# Fitting a minibinder to a glyoxalase surface

This site on a glyoxalase from a Chloroflexaceae bacterium poses a problem of mixed chemistry. Across its strands and loops, aromatic rings and methionine lie among histidines and glutamates, so a binder must cover greasy surface without leaving polar groups short of partners. Here, an 80-residue helical minibinder is edited to probe that balance. All structures and binding outcomes below are computed predictions, not laboratory measurements.

Target sequence: MFNRITHTTVVVSDQDEALSFYVDKLGFEKHSDAPMGPKERWVTVNIPGDDLELVLMAPDWYTEDQEVIAYRKQLIGRNSVVVAVDDCRAAYETLRERGVLFAYEPTERDYGIEAVAKDPFGNDIVIIQARALA

Starting binder: KKKISEEEFFREFIRRMREVYERYFGPDASFPFSDDEQGDLGAMMMPLLTIGDAALPSEAFAEYAKDLSEAYHEFMEEYQ

In silico complex, binder last:
Amino acid sequence: MFNRITHTTVVVSDQDEALSFYVDKLGFEKHSDAPMGPKERWVTVNIPGDDLELVLMAPDWYTEDQEVIAYRKQLIGRNSVVVAVDDCRAAYETLRERGVLFAYEPTERDYGIEAVAKDPFGNDIVIIQARALA
Amino acid sequence: KKKISEEEFFREFIRRMREVYERYFGPDASFPFSDDEQGDLGAMMMPLLTIGDAALPSEAFAEYAKDLSEAYHEFMEEYQ
């Protein structure tokens, strides 16, 4: 049936600010930044070595419908992305030095070590070091 | 602005998007919408761009995205 998720969307209020954060602070790679006529841009980023792309979408993406725009603006700051790391405490220290804000510092859980970073729009980036099973 | 039926409106949009798509993927390529597809036009742009981003080299994708957006905006100006 399904093989993999290829794209997922994060609604952002400023695509350039989002690019700067995800690339310069989080170390994602910019995959696409394609201008699309006068106002729309296709902007995607990925973790190095991973095929899954985050689409950094503006609220007015191909719509003039003010109810749709308002709905999408309500999504800003309410997305959650979960990423795996080899060392959560080391990642936390590196990201904090880069000025990344955290809702939760690294905390021990039954499933591993977890921290929660915030992007500039208030979206969650859940950082998980999974417990070794072997 | 032209007066046409809702069915003709969406069919013409689909025709224009297919024309751009086939320019890059060929006339026999699988297009993601049926000829009678209806819905939010902006939402239809997402699969077209996702397919192009996944399948085309970066330079070709940039031209494809530009051509799609030009077709979208020309259609909207003509019919709305």
């Amino acid at each position: 049936m399904f093989n993999r998720i290829t794209h997922t969307t994060v609604v952002v209020s400023d695509q350039d600010e989002a690019l700067s954060f995800y690339v310069d602070k989080l170390g994602f790679e910019k995959h696409s930044d394609a201008p699309m006529g006068p106002k729309e841009r296709w902007v995607t980023v990925n973790i190095p070595g991973d095929d899954l792309e985050l689409v950094l979408m503006a609220p007015d993406w191909y719509t003039e419908d003010q109810e749709v725009i308002a709905y999408r603006k309500q999504l800003i700051g309410r997305n959650s992305v979960v990423v795996a790391v080899d060392d959560c405490r080391a990642a936390y220290e590196t990201l904090r030095e880069r000025g990344v804000l955290f809702a939760y510092e690294p905390t021990e859980r039954d499933y591993g070590i977890e921290a929660v970073a915030k992007d500039p729009f208030g979206n969650d980036i859940v950082i998980i070091q999974a417990r070794a099973l072997a | 602005k032209k007066k046409i039926s809702e069915e003709e409106f969406f069919r013409e949009f689909i025709r224009r998007m297919r024309e751009v798509y086939e320019r890059y993927f060929g006339p026999d390529a699988s297009f993601p919408f049926s000829d009678d597809e209806q819905g939010d036009l902006g939402a239809m742009m997402m699969p077209l761009l996702t397919i192009g981003d996944a399948a085309l080299p970066s330079e070709a994708f940039a031209e494809y995205a530009k051509d799609l957006s030009e077709a979208y905006h020309e259609f909207m100006e003509e019919y709305q």

Each candidate is made from the best design so far and compared with it. Edits always refer to the binder.

## 1. F61R

Binder F61, in helix 3, rests against target W42. Is F61R predicted to help or hurt?

It hurts, and the model cannot place the binder reliably. Arginine probably makes a poor substitute for a nonpolar ring beside tryptophan.

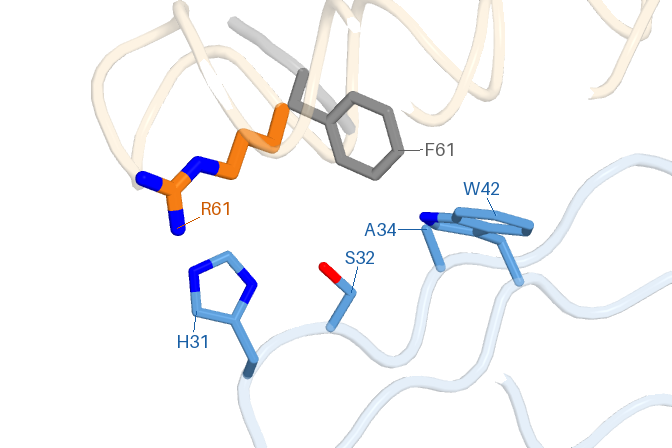
F61R near target H31, S32, A34 and W42, with the old side chain gray, the new one orange and target residues blue. Only one of the repeated predictions is pictured each time, with dashes for its possible hydrogen bonds; the text goes by what most predictions agree on, which may be fewer bonds.

## 2. K66E

Binder K66, in helix 3, has no lasting contact with the target. Would predicted binding be better or worse after K66E?

Neither; it should be similar. Glutamate also stays out of contact, which likely explains why reversing the charge matters little. Elsewhere, binder S69 gains a hydrogen bond to the backbone of target G37, while binder H73 loses one to target E40. K66 stays.

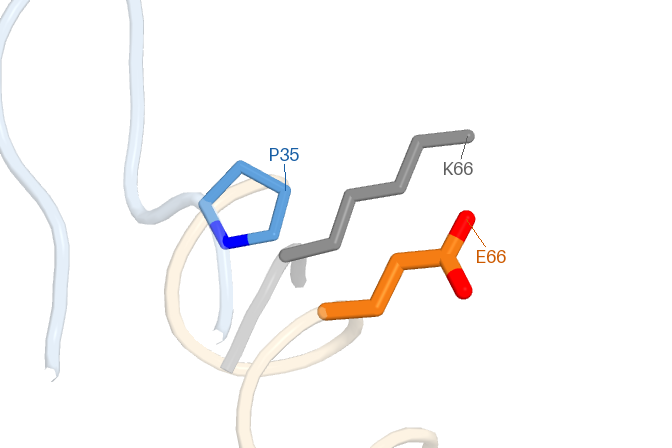
K66E near target P35.

## 3. T50S

Binder T50, in helix 2, touches target H7. How should T50S rank in predicted binding?

About level, so T50 stays. Serine keeps the contact, suggesting that threonine's methyl group adds little.

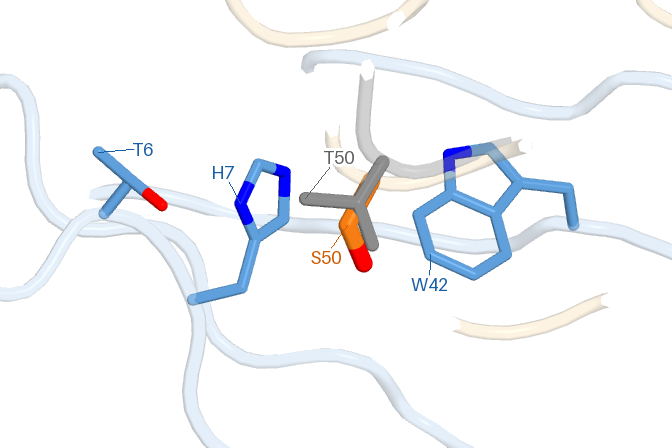
T50S near target T6, H7 and W42.

## 4. M45F+M46S+L49V

In helix 2, binder M45 touches target Y62, binder M46 meets target W42 and W61, and binder L49 meets target M36, W42 and W61. Would M45F+M46S+L49V be expected to raise or lower binding?

Lower it, most likely, and no dependable pose emerges. Reshaping so much nonpolar surface may spoil the fit, but no single edit can be blamed.

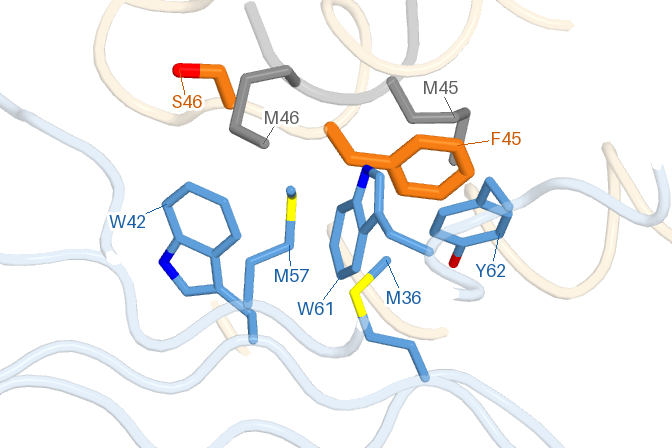
M45F+M46S laid onto the earlier design's pose, near target M36, W42, M57, W61 and Y62.

## 5. L49I+F61I+Y72E

Binder L49 lies against target M36, W42 and W61, while in helix 3, binder F61 and Y72 meet target W42 and Y62, respectively. Does L49I+F61I+Y72E help or hurt in the prediction?

It hurts, leaving the binder's placement uncertain. Removing rings that face target aromatics is a plausible cause, though the edits cannot be separated.

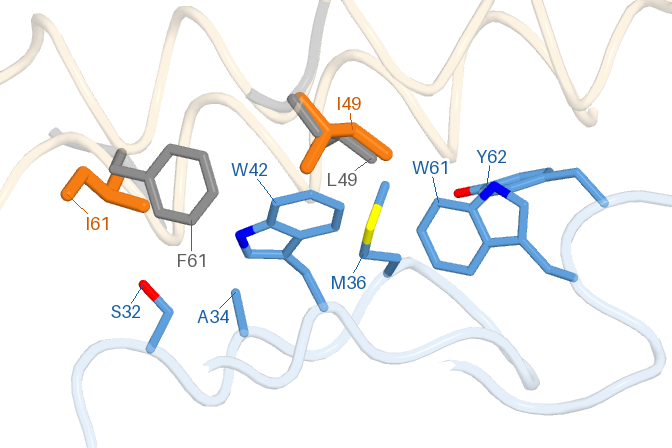
L49I+F61I laid onto the earlier design's pose, near target A34, M36, W42, W61 and Y62.

## 6. H73Y

Binder H73, in helix 3, touches target P38 and hydrogen-bonds to target E40. Would modelled binding be better or worse after H73Y?

Better, and H73Y is carried forward. Tyrosine keeps the hydrogen bond and lies against target P38, E40 and Y62. Its larger ring probably covers these loops more fully while still offering a donor to glutamate. The backbone of binder G42 also gains a hydrogen bond to target W61.

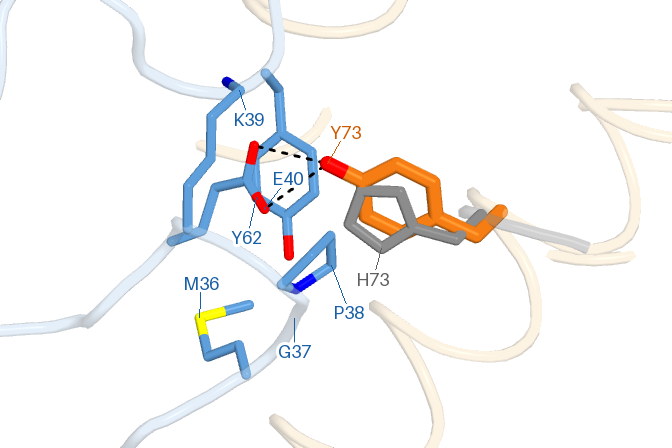
H73Y near target P38, E40 and Y62.

## 7. G42N

Binder G42, in helix 2, makes that backbone hydrogen bond to target W61. Where should G42N rank in predicted binding?

Below the best design so far. Asparagine touches target Y62, but the hydrogen bond disappears. A side chain here may obstruct the backbone's close approach.

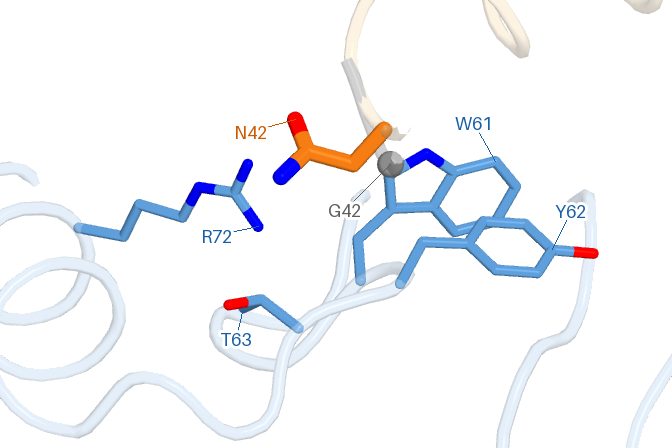
G42N near target W61, Y62, T63 and R72.

## 8. Y73M

Binder Y73 touches target P38, E40 and Y62 and hydrogen-bonds to that glutamate. Is Y73M expected to raise or lower binding?

Probably lower it. Methionine reaches only target G37 and P38, and binder S69 and Y72 lose hydrogen bonds to target Y62. Despite some new contacts elsewhere, a flexible nonpolar chain seems unable to replace a ring bearing a donor.

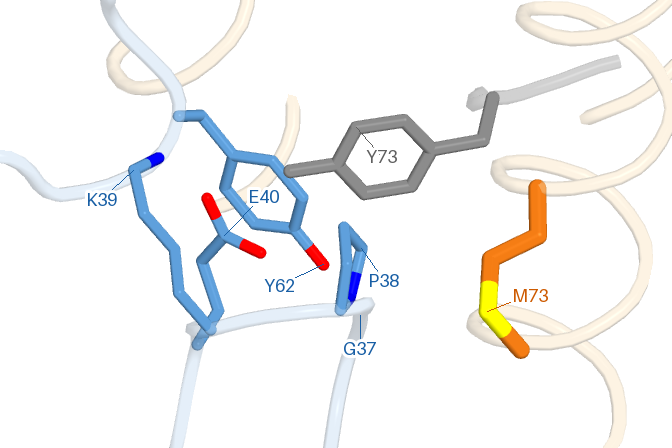
Y73M near target G37, P38, E40 and Y62.

## 9. M46F+T50A+S69G

Binder M46 meets target W42, M57 and W61, and binder T50 meets target H7. Binder S69, in helix 3, touches target M36 and hydrogen-bonds to its backbone and to target Y62. Should M46F+T50A+S69G help or hurt predicted binding?

It helps, and all three edits are kept. Binder F46 contacts target W42, V55 and M57, and binder A50 contacts target H7 and W42. Binder G69 gives up the hydrogen bonds and only grazes the target. A closer fit around target W42 may outweigh that loss, but the credit belongs to the set.

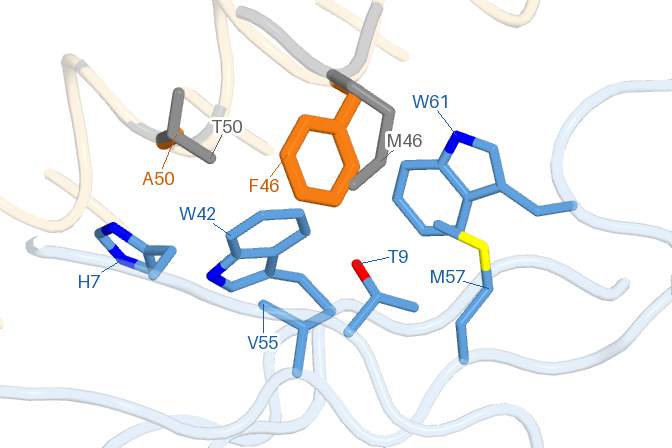
M46F+T50A near target H7, W42, V55, M57 and W61.

## 10. A65L

Binder A65, in helix 3, just brushes target A34 and M36. Would the binder be predicted to bind better or worse after A65L?

Worse, apparently. Leucine reaches target M36 and W42, but binder A50 loses target W42 and binder F61 loses target A34. The extra bulk may push its neighbors out of position.

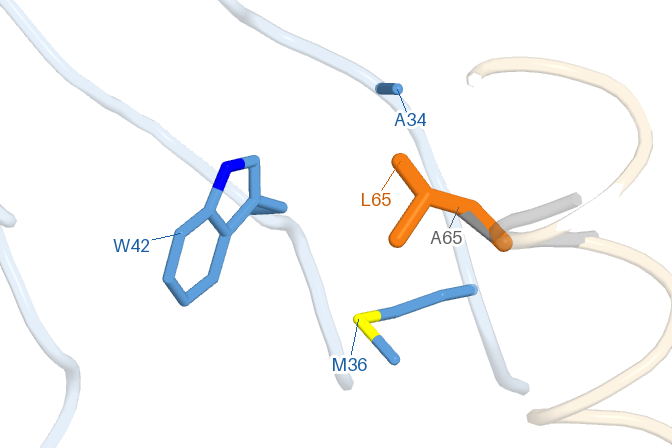
A65L near target A34, M36 and W42.

## 11. L49K

Binder L49 still sits against target M36, W42 and W61. How should L49K rank in modelled binding?

Far below the best design so far, with no trustworthy pose. Lysine would put a long, charged side chain among nonpolar groups, where shedding water is probably costly.

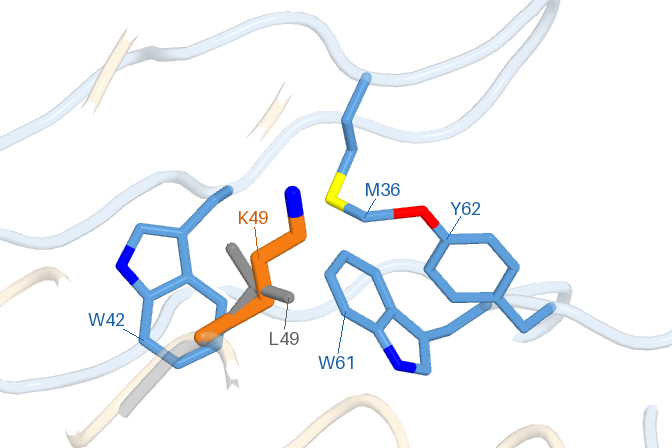
L49K near target M36, W42, W61 and Y62.

## 12. L49Y

With binder L49 again facing target M36, W42 and W61, would L49Y be expected to raise or lower binding?

Lower it, most likely. Tyrosine keeps these contacts and also touches and hydrogen-bonds to target Y62. The contacts alone do not explain the decline; the ring may be too bulky for the space.

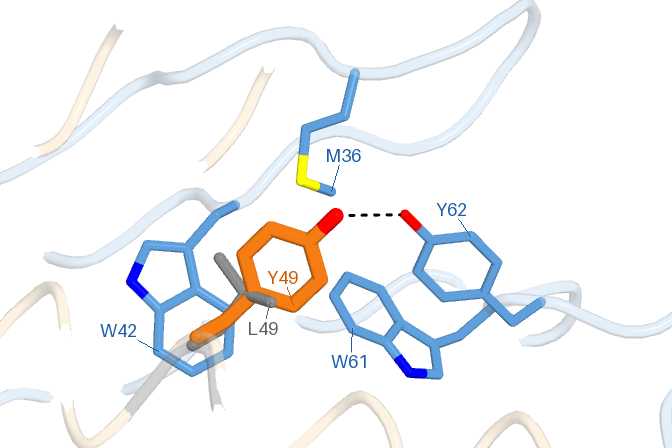
L49Y near target M36, W42, W61 and Y62.

## 13. D53E

Binder D53, in helix 2, hydrogen-bonds to target H7, H31, S32 and W42, leans on that tryptophan, and lies near the like-charged target E53. Is D53E predicted to help or hurt?

Neither, so D53 stays. Glutamate trades the hydrogen bond to target H31 for one to target T44 and remains near the target's negative charge. Binder D40 gains a salt bridge to target R72, while some nonpolar contacts shift. Either acid seems able to serve this polar cluster.

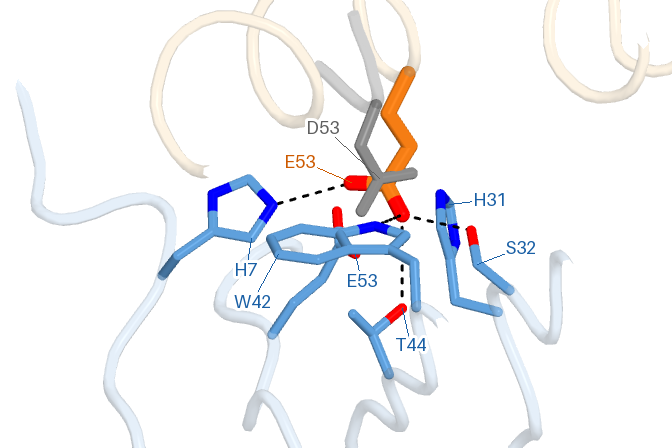
D53E near target H7, H31, S32, W42, T44 and E53.

## 14. Y73H

Binder Y73 now spans target G37, P38, E40 and Y62, hydrogen-bonding to the glutamate. Would predicted binding be better or worse after Y73H?

Worse, it seems. Histidine keeps the hydrogen bond but lies against only target P38 and Y62. As in candidate 6, tyrosine's broader coverage appears to matter.

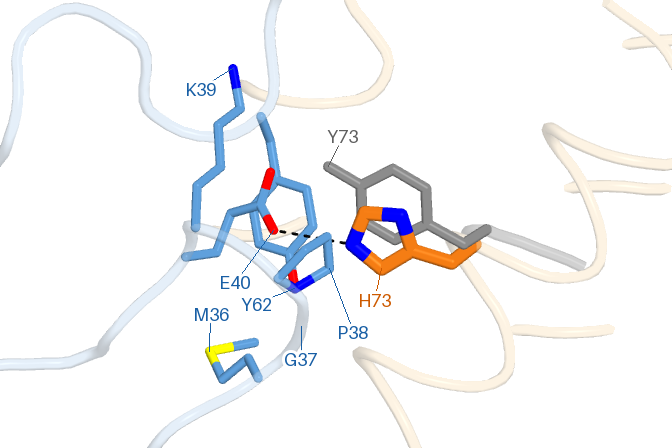
Y73H near target G37, P38, E40 and Y62.

## 15. L49A

Binder L49 contacts target M36, W42 and W61. Where should L49A rank in predicted binding?

Far above the best design so far, and L49A is carried forward. Alanine gives up target W61 but keeps target M36 and W42, and binder M45, A65 and L68 all gain contact with target M36. Leucine may have been holding the helices away from that methionine. Crowding would also fit the results with tyrosine and lysine.

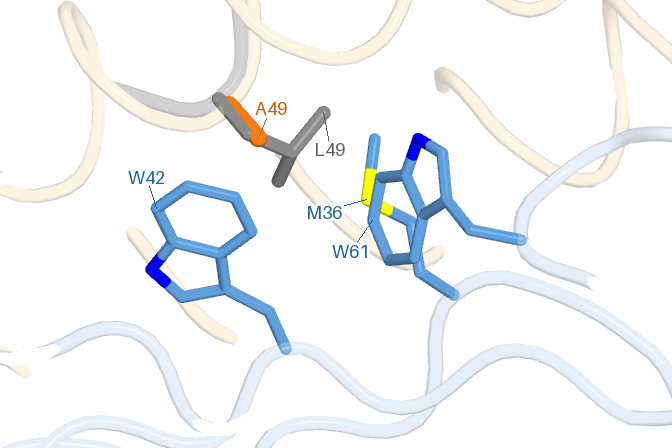
L49A near target M36, W42 and W61.

## 16. G42S+A54L+A65L

In helix 2, binder G42 skims target W61 and Y62, and binder A54 skims target H7. Binder A65 rests on target M36. Is G42S+A54L+A65L expected to raise or lower binding?

Probably lower it. Binder S42 touches target Y62 and hydrogen-bonds to target R72 and the backbone of target W61. Binder L54 reaches target T6 and H7, and binder L65 meets target M36 and W42. However, binder M45 and F61 lose target M36 and A34, respectively, and binder D53 loses its hydrogen bond to target S32. Added bulk may displace existing contacts, though no one edit is isolated.

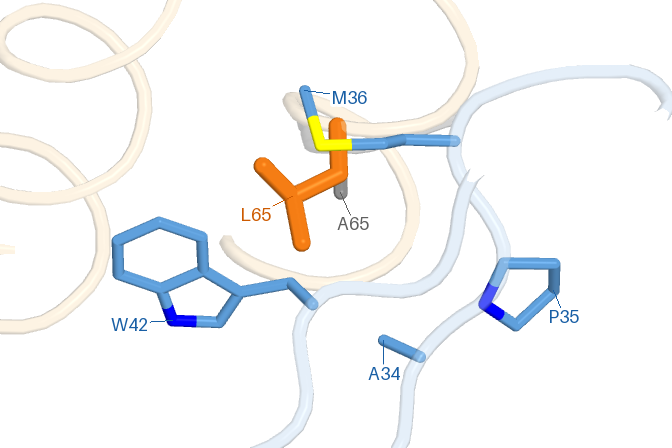
A65L near target A34, P35, M36 and W42.

## 17. A54L

Binder A54 only grazes target H7. Does A54L alone help or hurt predicted binding?

Neither, so A54 stays. Leucine reaches target T6 and H7 without evident benefit. This suggests that the decline in candidate 16 comes mainly from G42S, A65L or both.

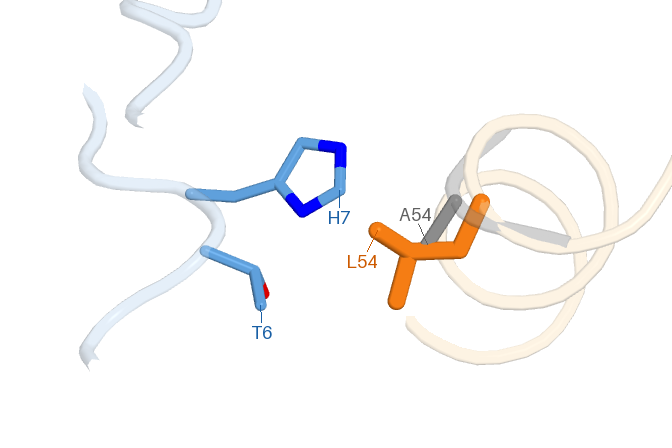
A54L near target T6 and H7.

## 18. M17L

Binder M17, in helix 1, makes no persistent target contact. Would modelled binding be better or worse after M17L?

Neither, and M17 stays. Leucine also remains clear of the target, so this conservative swap probably leaves the interface undisturbed.

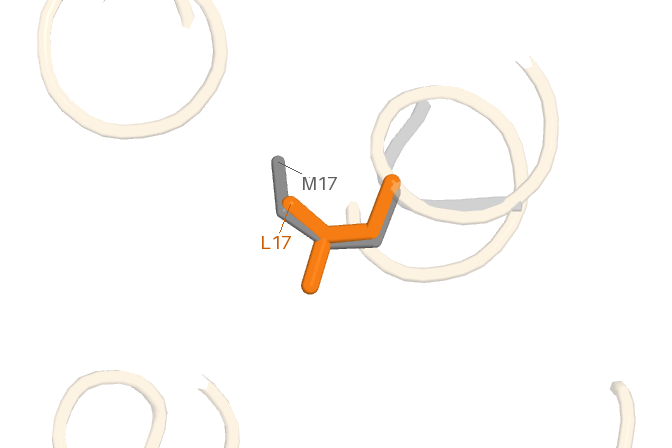
M17L, with no target residue close enough to be drawn.

## What this target wants from a binder

The best design overall is candidate 15, carrying M46F+L49A+T50A+S69G+H73Y. It is predicted to bind far better than the start, with a confidently modelled interface.

Final binder: KKKISEEEFFREFIRRMREVYERYFGPDASFPFSDDEQGDLGAMMFPLAAIGDAALPSEAFAEYAKDLGEAYYEFMEEYQ

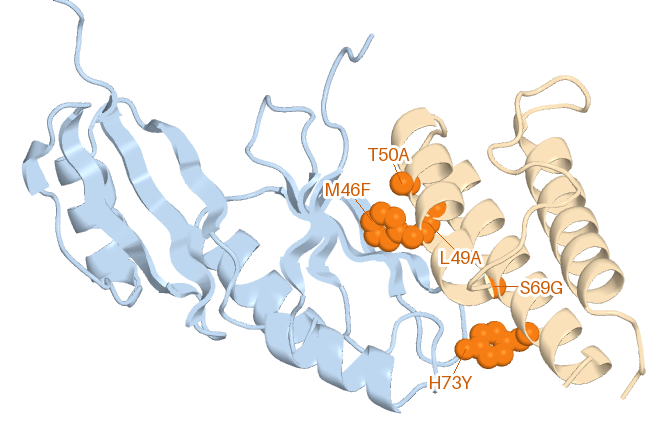
The final complex, with the target pale blue, the binder pale orange and side chains that differ from the start as orange spheres.

The predictions favor a close, mostly nonpolar fit of helices 2 and 3 around target M36 and W42. Binder F46 and F61 bring rings to the tryptophan, alongside small A49 and A50, while binder M45, A49, A65 and L68 surround the methionine. Alanine at binder position 49 gives the clearest single predicted gain; F46, A50 and G69 are supported only as a set.

For the polar groups, the predictions favor tyrosine at binder position 73, spanning target P38, E40 and Y62, with binder Y72 also meeting target Y62. At binder position 53, either acid suits the cluster around target H7, S32 and W42, though nothing else is tested there.

The predictions argue against positive charge at binder positions 49 and 61, bulk at 49 and 65, and asparagine in place of glycine at 42. Here, an added contact is not enough: leaving room for neighboring residues to settle appears to matter more.